Substitutions in a minibinder against ACP phosphodiesterase

The target is ACP phosphodiesterase from Bacteroidota.

Target sequence: MSGNDNEVLFGNFIADAVKGNDYLDFSKKVQEGILLHRFIDNFTDTNSHYLAGKRRFYEGFPKMGGVVNDIIYDYLLWQYELNTKSLNLEKEIIRYYNVLDRLKNEMPTKIRFMYRYMKRDDWLNNYKNEKGIKRALHGIGRRINYSNDLEKSFEVYKMNELSFNKEFNAFFQDIKSRIF

Starting binder: QELSKAGKADRYAPLVRPLFAERLEEIARRSGDSSPEARRRNRRALRRRVLVEIAFALMLRFPMKPESRYLFPQ

Structure prediction before any mutation:
Amino acid sequence: MSGNDNEVLFGNFIADAVKGNDYLDFSKKVQEGILLHRFIDNFTDTNSHYLAGKRRFYEGFPKMGGVVNDIIYDYLLWQYELNTKSLNLEKEIIRYYNVLDRLKNEMPTKIRFMYRYMKRDDWLNNYKNEKGIKRALHGIGRRINYSNDLEKSFEVYKMNELSFNKEFNAFFQDIKSRIF
Amino acid sequence: QELSKAGKADRYAPLVRPLFAERLEEIARRSGDSSPEARRRNRRALRRRVLVEIAFALMLRFPMKPESRYLFPQ
């Protein structure tokens, strides 16, 4: 059971570096991970609940609505996990790093470079709380010399918290209905 | 662009959904237990594992972190 899950995990992780039909060159289980990742990416970008949240950032944070909404959605995913404890996400992230370490020589070069820093700085756990979210947004804004204080976008979330949470729950349910 | 992405989601959904069903059948075949209780248990376990992969896919949409700005060479 965990051997097959390791290949799905790997496919999901490397998916952005695998273009077009190149996914056919991988094992069937790696292909499953790549296709799942592609589905989630494309479904999310067109989902009405996701887009309603994204639009709230357009006025105050031009050109950054997608970036900010994705980070807020990682925060909401963590709030879902902390509230339900249904995914055991903290332990799954530890497992994630262990599997990826064993497979790092099989990663495409760009992904292997990113993985080094993702693991070192523990990116997947950064979005658990407001402090982590604001730190991430501040660093992004500084890196791109964004004219607004990008971390203030969390205030848009706080002002619309009930709507964002309702939309995230509907979004997550929409994904479940398409896959299961 | 939105049409293209919506068309891609529709293209990928039929490929992903059957893979879940095939894994459930494989689990039942390997265990030799197709009882209603075993099917329910296996579906629940696999559903959770797929949900974890969905969570990882969501968190990987924007992997760029402010603390790691040097990850993207100029």
């Amino acid at each position: 059971m965990s051997g097959n899950d390791n290949e799905v995990l790997f496919g999901n992780f490397i998916a952005d570096a695998v273009k077009g039909n190149d996914y056919l060159d991988f094992s069937k289980k790696v292909q499953e991970g790549i296709l799942l990742h592609r589905f989630i990416d494309n479904f999310t970008d067109t989902n009405s609940h996701y887009l309603a949240g994204k639009r709230r950032f357009y006025e105050g944070f031009p050109k950054m609505g997608g970036v900010v909404n994705d980070i807020i959605y990682d925060y909401l995913l963590w709030q879902y996990e902390l509230n339900t404890k249904s995914l055991n996400l903290e332990k799954e992230i530890i497992r994630y790093y262990n599997v990826l370490d064993r497979l790092k020589n099989e990663m495409p070069t760009k992904i292997r470079f990113m993985y080094r820093y993702m693991k070192r700085d523990d990116w997947l756990n950064n979005y658990k709380n407001e402090k982590g979210i604001k730190r991430a947004l501040h660093g992004i804004g500084r890196r791109i010399n964004y004219s607004n204080d990008l971390e203030k976008s969390f205030e848009v979330y706080k002002m619309n918290e009930l709507s964002f949470n309702k939309e995230f729950n509907a979004f997550f349910q929409d994904i479940k209905s398409r896959i299961f | 662009q939105e049409l293209s992405k919506a068309g891609k989601a529709d293209r990928y959904a039929p490929l992903v959904r059957p893979l879940f069903a095939e894994r459930l059948e494989e689990i039942a075949r390997r265990s030799g237990d197709s009882s209603p209780e075993a099917r329910r248990r296996n579906r629940r376990a696999l559903r959770r594992r797929v949900l974890v992969e969905i969570a990882f896919a969501l968190m990987l949409r924007f992997p760029m972190k402010p603390e790691s700005r040097y990850l993207f060479p100029q």

All structures and binding effects described here are predicted by computation, and none has been measured.

1. The E67H+Y70R mutant is predicted to keep roughly the affinity of the starting binder, which remains the incumbent. Two largely idle positions in binder helix 3 find partners: His67 meets target Met64, and Arg70 lies against target Ile144, hydrogen bonding to its backbone. Contacts lost elsewhere may offset these.

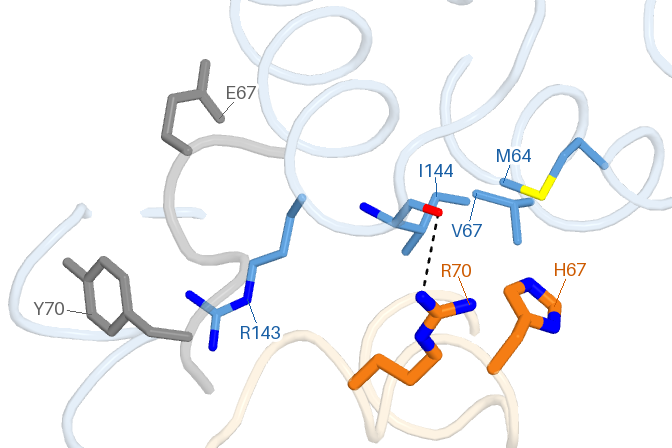
E67H+Y70R near target Met64 and Ile144, with the old binder overlaid on the new pose, old side chains gray, new ones orange and target residues blue. In every panel, a dashed line is a polar contact in that particular model; the text counts only contacts that most of the models share.

2. With E2N+R69H, the modelled binder holds the target about as tightly, so the incumbent stays. Binder position 2 still only grazes target Thr46. His69 hydrogen bonds to target Lys110, where arginine had no steady partner, but an exposed hydrogen bond often gains little over bonding to water.

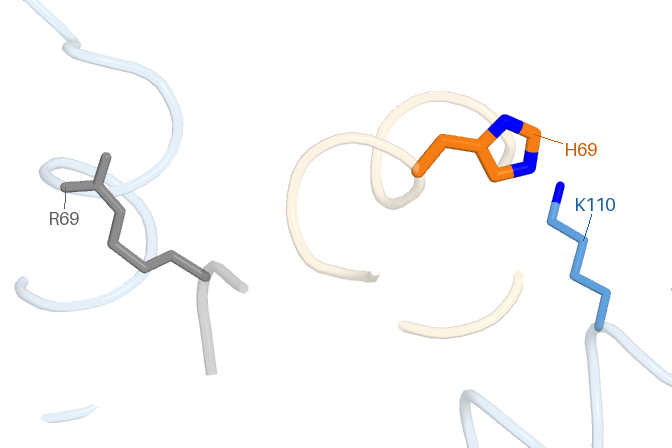
R69H beside target Lys110, with the old binder overlaid.

3. Y12I+F62K+F72H has an essentially neutral influence on predicted binding and is dropped. Binder Ile12 keeps tyrosine's contacts with target Arg38 and Phe39 but loses Leu35. Lys62 trades packing against target Val67, Ile71 and Ile140 for a salt bridge to Asp74, while binder His72 reaches target Trp123. These exchanges may cancel.

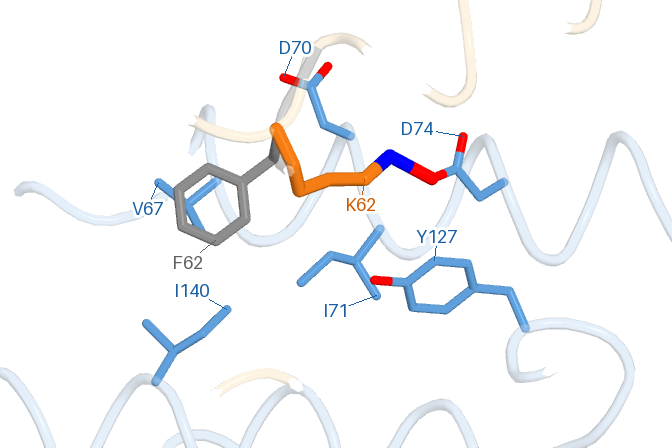
F62K among target Val67, Ile71, Asp74 and Ile140.

4. The R17K+P73T mutant shows little change in computed affinity and is set aside. Binder Lys17, like the arginine, only skims the target's C-terminus, and Thr73 just brushes target Arg143.

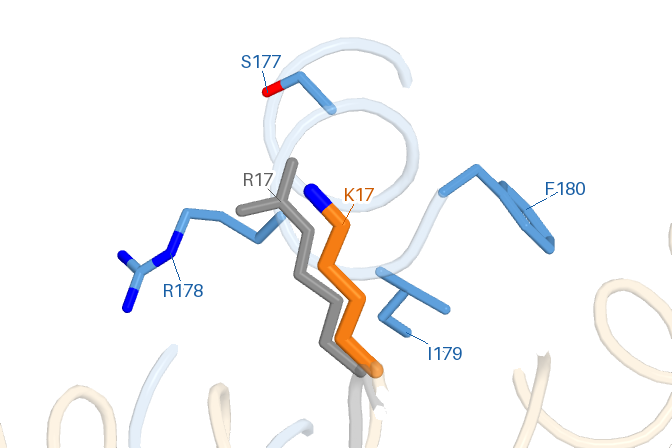
R17K beside target Ser177 to Phe180.

5. With K5P+R47L, predicted binding is about as tight as before, and the incumbent stands. Binder Pro5 gives up lysine's salt bridge to target Asp45 and rests on Thr46. Binder Leu47 keeps its contact with target Phe180 while removing a positive charge near Lys176, perhaps repaying that loss.

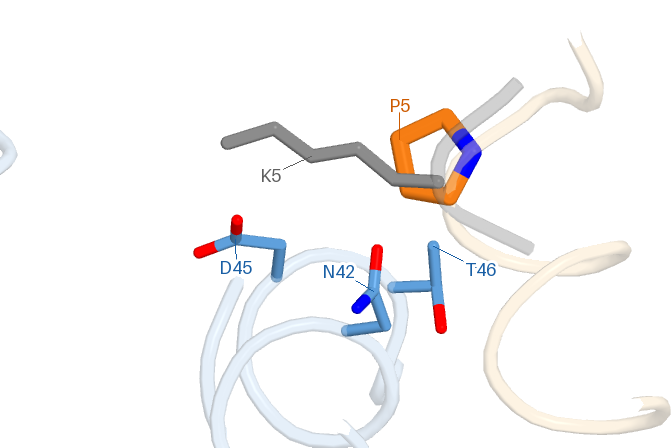
K5P near target Asn42, Asp45 and Thr46.

6. L58K+R61K+L71A is close to neutral for modelled binding and is not kept. Binder Lys58 exchanges leucine's hydrophobic partners, target Ile40 and Phe171, for salt bridges to Asp70 and Asp74. Binder Lys61 retains arginine's bridges to target Asp45 and Asp70 but not Asp41, and binder Ala71 loses target Trp123. The acidic patch seems to accommodate extra positive charge.

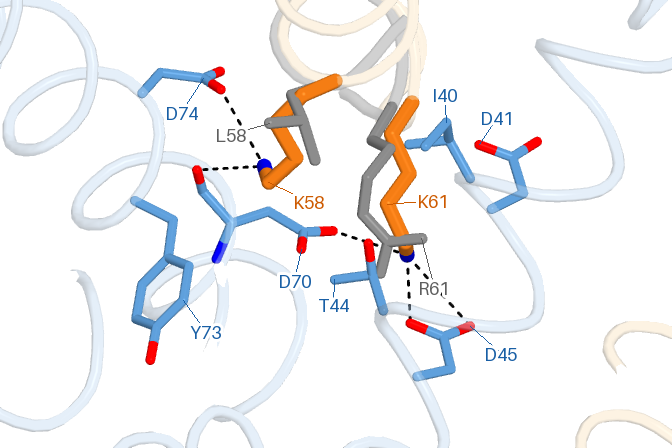
L58K+R61K among target Asp41, Asp45, Asp70 and Asp74.

7. The M59K+Y70F+Q74N mutant roughly matches the incumbent's predicted affinity without replacing it. Binder Lys59 preserves methionine's packing against target Leu77 and Leu124, as its long aliphatic stem allows, and adds a salt bridge to Asp74. Binder Phe70 settles against target Ile140 and Ile144, while the binder's last residue stays free. The cost of desolvating lysine may absorb the gains.

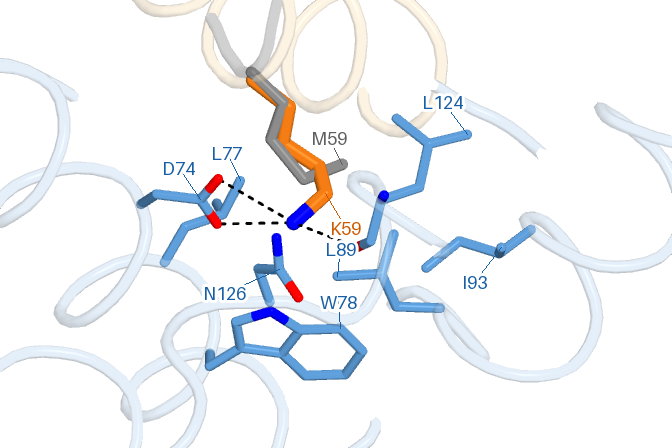
M59K among target Asp74, Leu77 and Leu124.

8. With E26H+L60V, the binder is expected to bind about as tightly, leaving the incumbent in place. His26 loses the salt bridge to target Lys29, and the shorter Val60 withdraws from target Phe13 and His37. Neither interaction looks essential, though a new backbone hydrogen bond between binder Leu71 and target Arg143 may compensate.

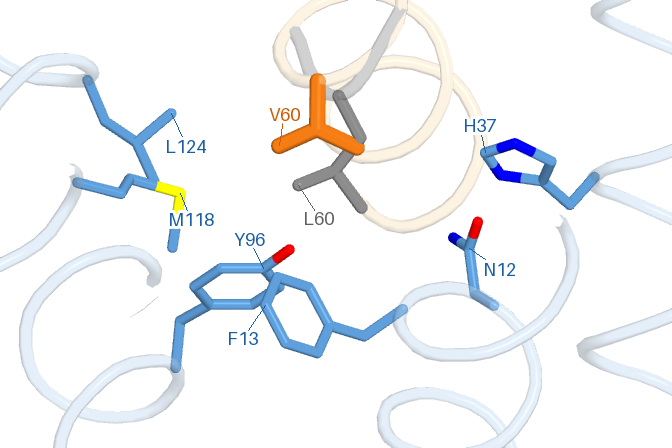
L60V near target Phe13, His37 and Tyr96.

9. L15A+L58V+P66F makes little difference to computed binding and is discarded. The smaller binder residues Ala15 and Val58 give up packing against target Leu35 and Ile40, respectively. Phe66, replacing an unengaged proline, reaches target Val67 and Ile140, so hydrophobic contact shifts from one region to another.

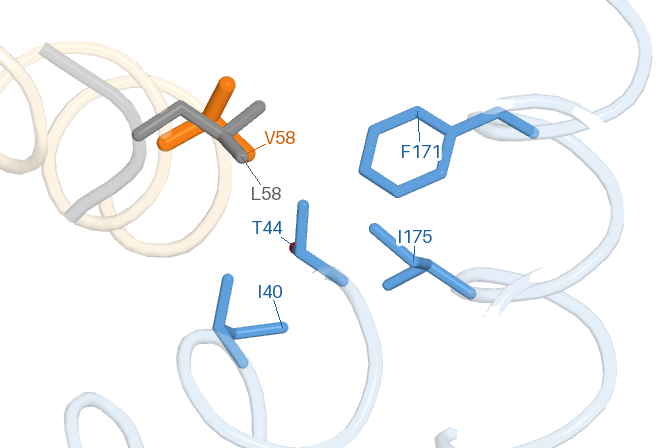
L58V near target Ile40 and Phe171.

10. The R17L+S68G+F72I mutant keeps about the same predicted affinity, and the incumbent holds. Binder Leu17 now rests on target Ile179, and Ile72 nestles against target Phe113, Tyr117 and Trp123, where both predecessors made only glancing contact. Binder Gly68 hardly engages. The contacts do not explain why the added packing brings no benefit.

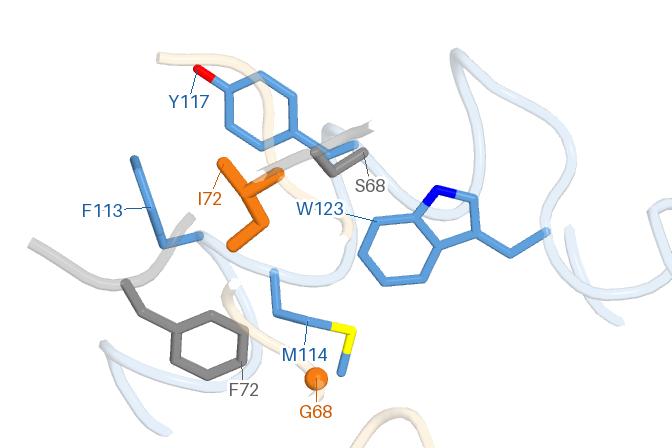
S68G+F72I near target Phe113, Tyr117 and Trp123, with the old binder overlaid.

11. With F62P+S68N, the binder is predicted to bind more tightly and becomes the incumbent. Pro62 sits against target Asp70 and Ile71, releasing Val67 and Ile140, and binder Asn68 picks up Val67 where serine had no partner. In the binder's loop, Met64 gains target Phe13 and Lys65 bridges to target Asp45. Proline may hold this loop in a more suitable shape, but neither substitution is tested alone.

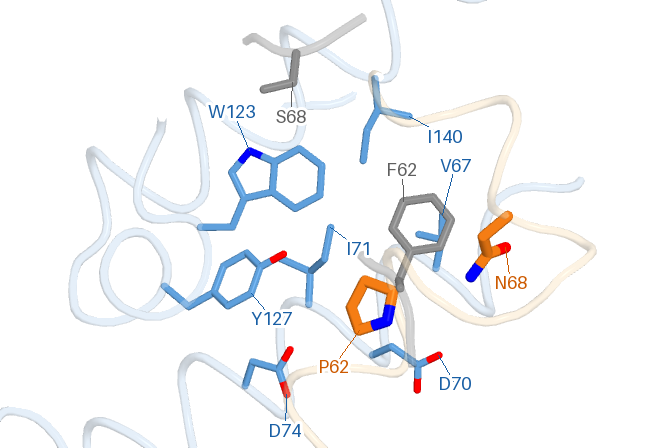
F62P+S68N among target Val67, Asp70, Ile71 and Ile140.

12. E26D+E53L+F72Y has little influence on predicted binding and is not carried forward. Binder Asp26 falls short of glutamate's partner, target Lys29. Leu53 loses a side-chain hydrogen bond to target Asn12 but keeps the backbone one and adds packing with target Leu36, plausibly an even trade. Binder Tyr72 stays against target Trp123 and Ile140.

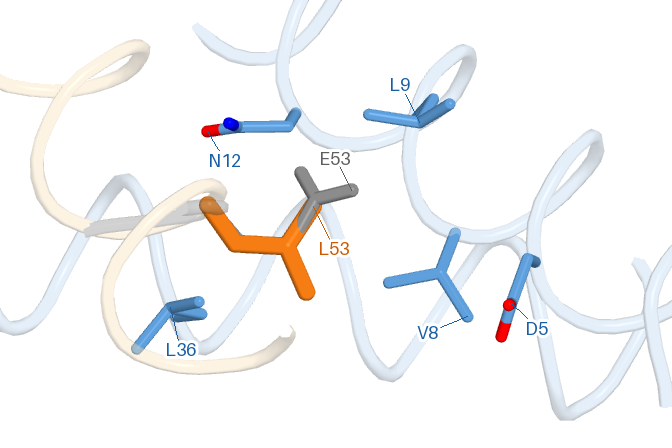
E53L among target Val8, Leu9, Asn12 and Leu36.

13. The V16A+R17H mutant roughly retains its computed affinity, so the incumbent is unchanged. Binder Ala16 loses valine's packing with target Leu35, Leu36 and Ile179, His17 remains marginal, and binder Lys5 loses its bridge to target Asp45. This tolerance suggests that these helix 1 contacts contribute little.

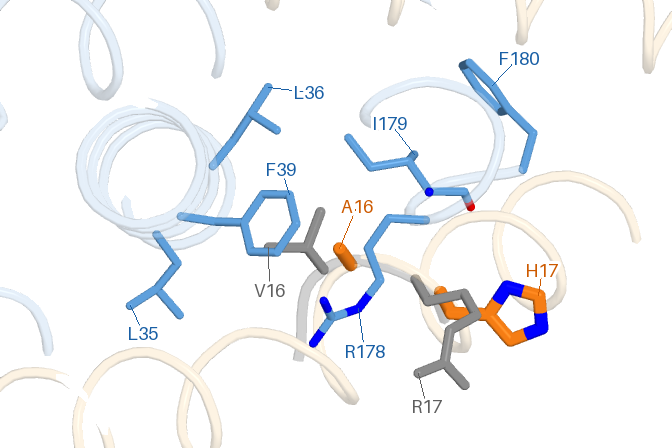
V16A+R17H near target Leu35, Leu36 and Ile179.

14. With Y12D+L15E, the modelled binder holds the target more tightly and takes over as incumbent. Asp12 abandons tyrosine's packing against target Leu35, Arg38 and Phe39, and binder Glu15 leaves Leu35 too, so the local contacts do not explain the gain. Farther along helix 1, binder Glu22 bridges to target Lys28 and binder Arg23 meets target Glu32. The two acids may let the helix seat differently, though their effects cannot be separated.

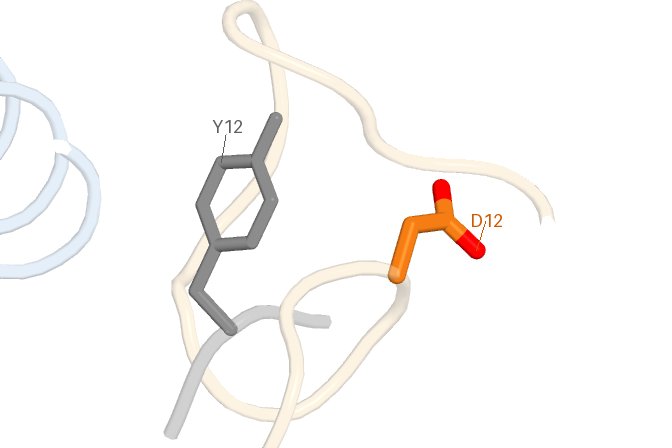
Y12D with the old binder overlaid and no target residue close enough to draw.

15. P14R+F20I+A28N favors predicted binding, and this mutant becomes the incumbent. Binder position 20 moves from target Phe180 to Glu32, while binder Arg14 and Asn28 have no steady partners. Binder Lys5 regains its bridge to target Asp45. Removing a proline could regularize helix 1, but the credit belongs to the three substitutions together.

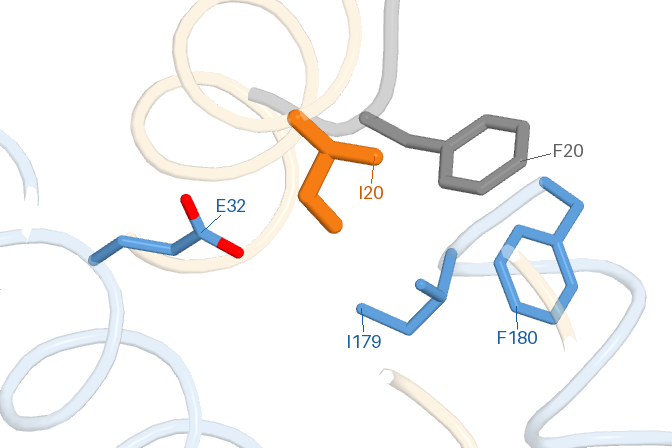
F20I near target Glu32, Ile179 and Phe180.

16. The E15D+R23K mutant loses predicted affinity and is rejected. Binder Arg23 bridges to both target Asp5 and Glu32, whereas lysine keeps only Glu32 and puts its charge near target Lys29. Binder Asp15 swaps a hydrogen bond with target Tyr23 for a bridge to Arg178, and binder Lys5 again loses target Asp45. Losing arginine's broad reach is a plausible cause, though it is not isolated.

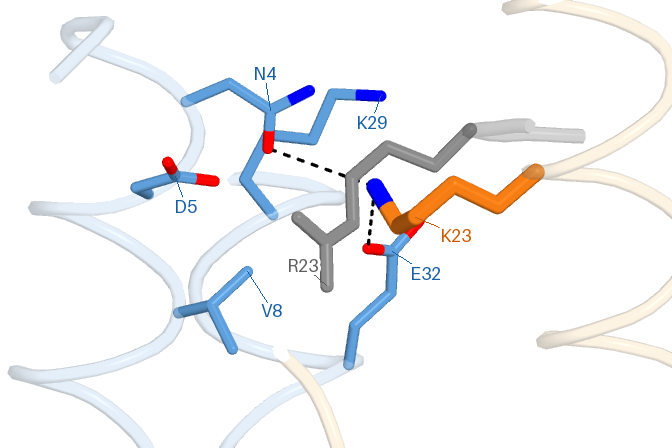
R23K among target Asp5, Lys29 and Glu32.

The best design is mutant 15, which carries Y12D+P14R+L15E+F20I+A28N+F62P+S68N and is predicted to bind far better than the starting binder.

Final binder: QELSKAGKADRDAREVRPLIAERLEEINRRSGDSSPEARRRNRRALRRRVLVEIAFALMLRPPMKPENRYLFPQ

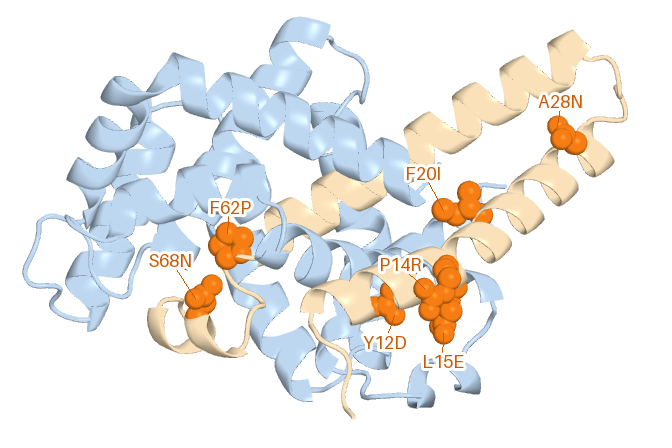
The final complex, with the target pale blue, the binder pale orange and side chains that differ from the start as orange spheres.

The predictions favor a binder with a hydrophobic face on helix 2. Its Leu51, Ile54, Phe56, Leu58 and Met59 cover a target surface that includes Ile40, Leu77, Tyr96, Phe171 and Phe180. The first three binder positions are never varied, while 58 and 59 tolerate lysine within reach of target Asp74. Long basic side chains suit the target's acids: binder Arg61 and Lys65 meet target Asp45 and Asp70, and binder Arg23 spans target Asp5 and Glu32.

The predicted gains come in groups: proline at binder position 62 with asparagine at 68, acids at 12 and 15, and Arg14 with Ile20 and Asn28. Each group removes an aromatic ring and rearranges contacts elsewhere, suggesting that the seating of helix 1 and the loop matters more than bulk. The predictions argue against shortening Glu15 and replacing Arg23 with lysine together, and give little reason to count on extra hydrophobic contacts around helix 3.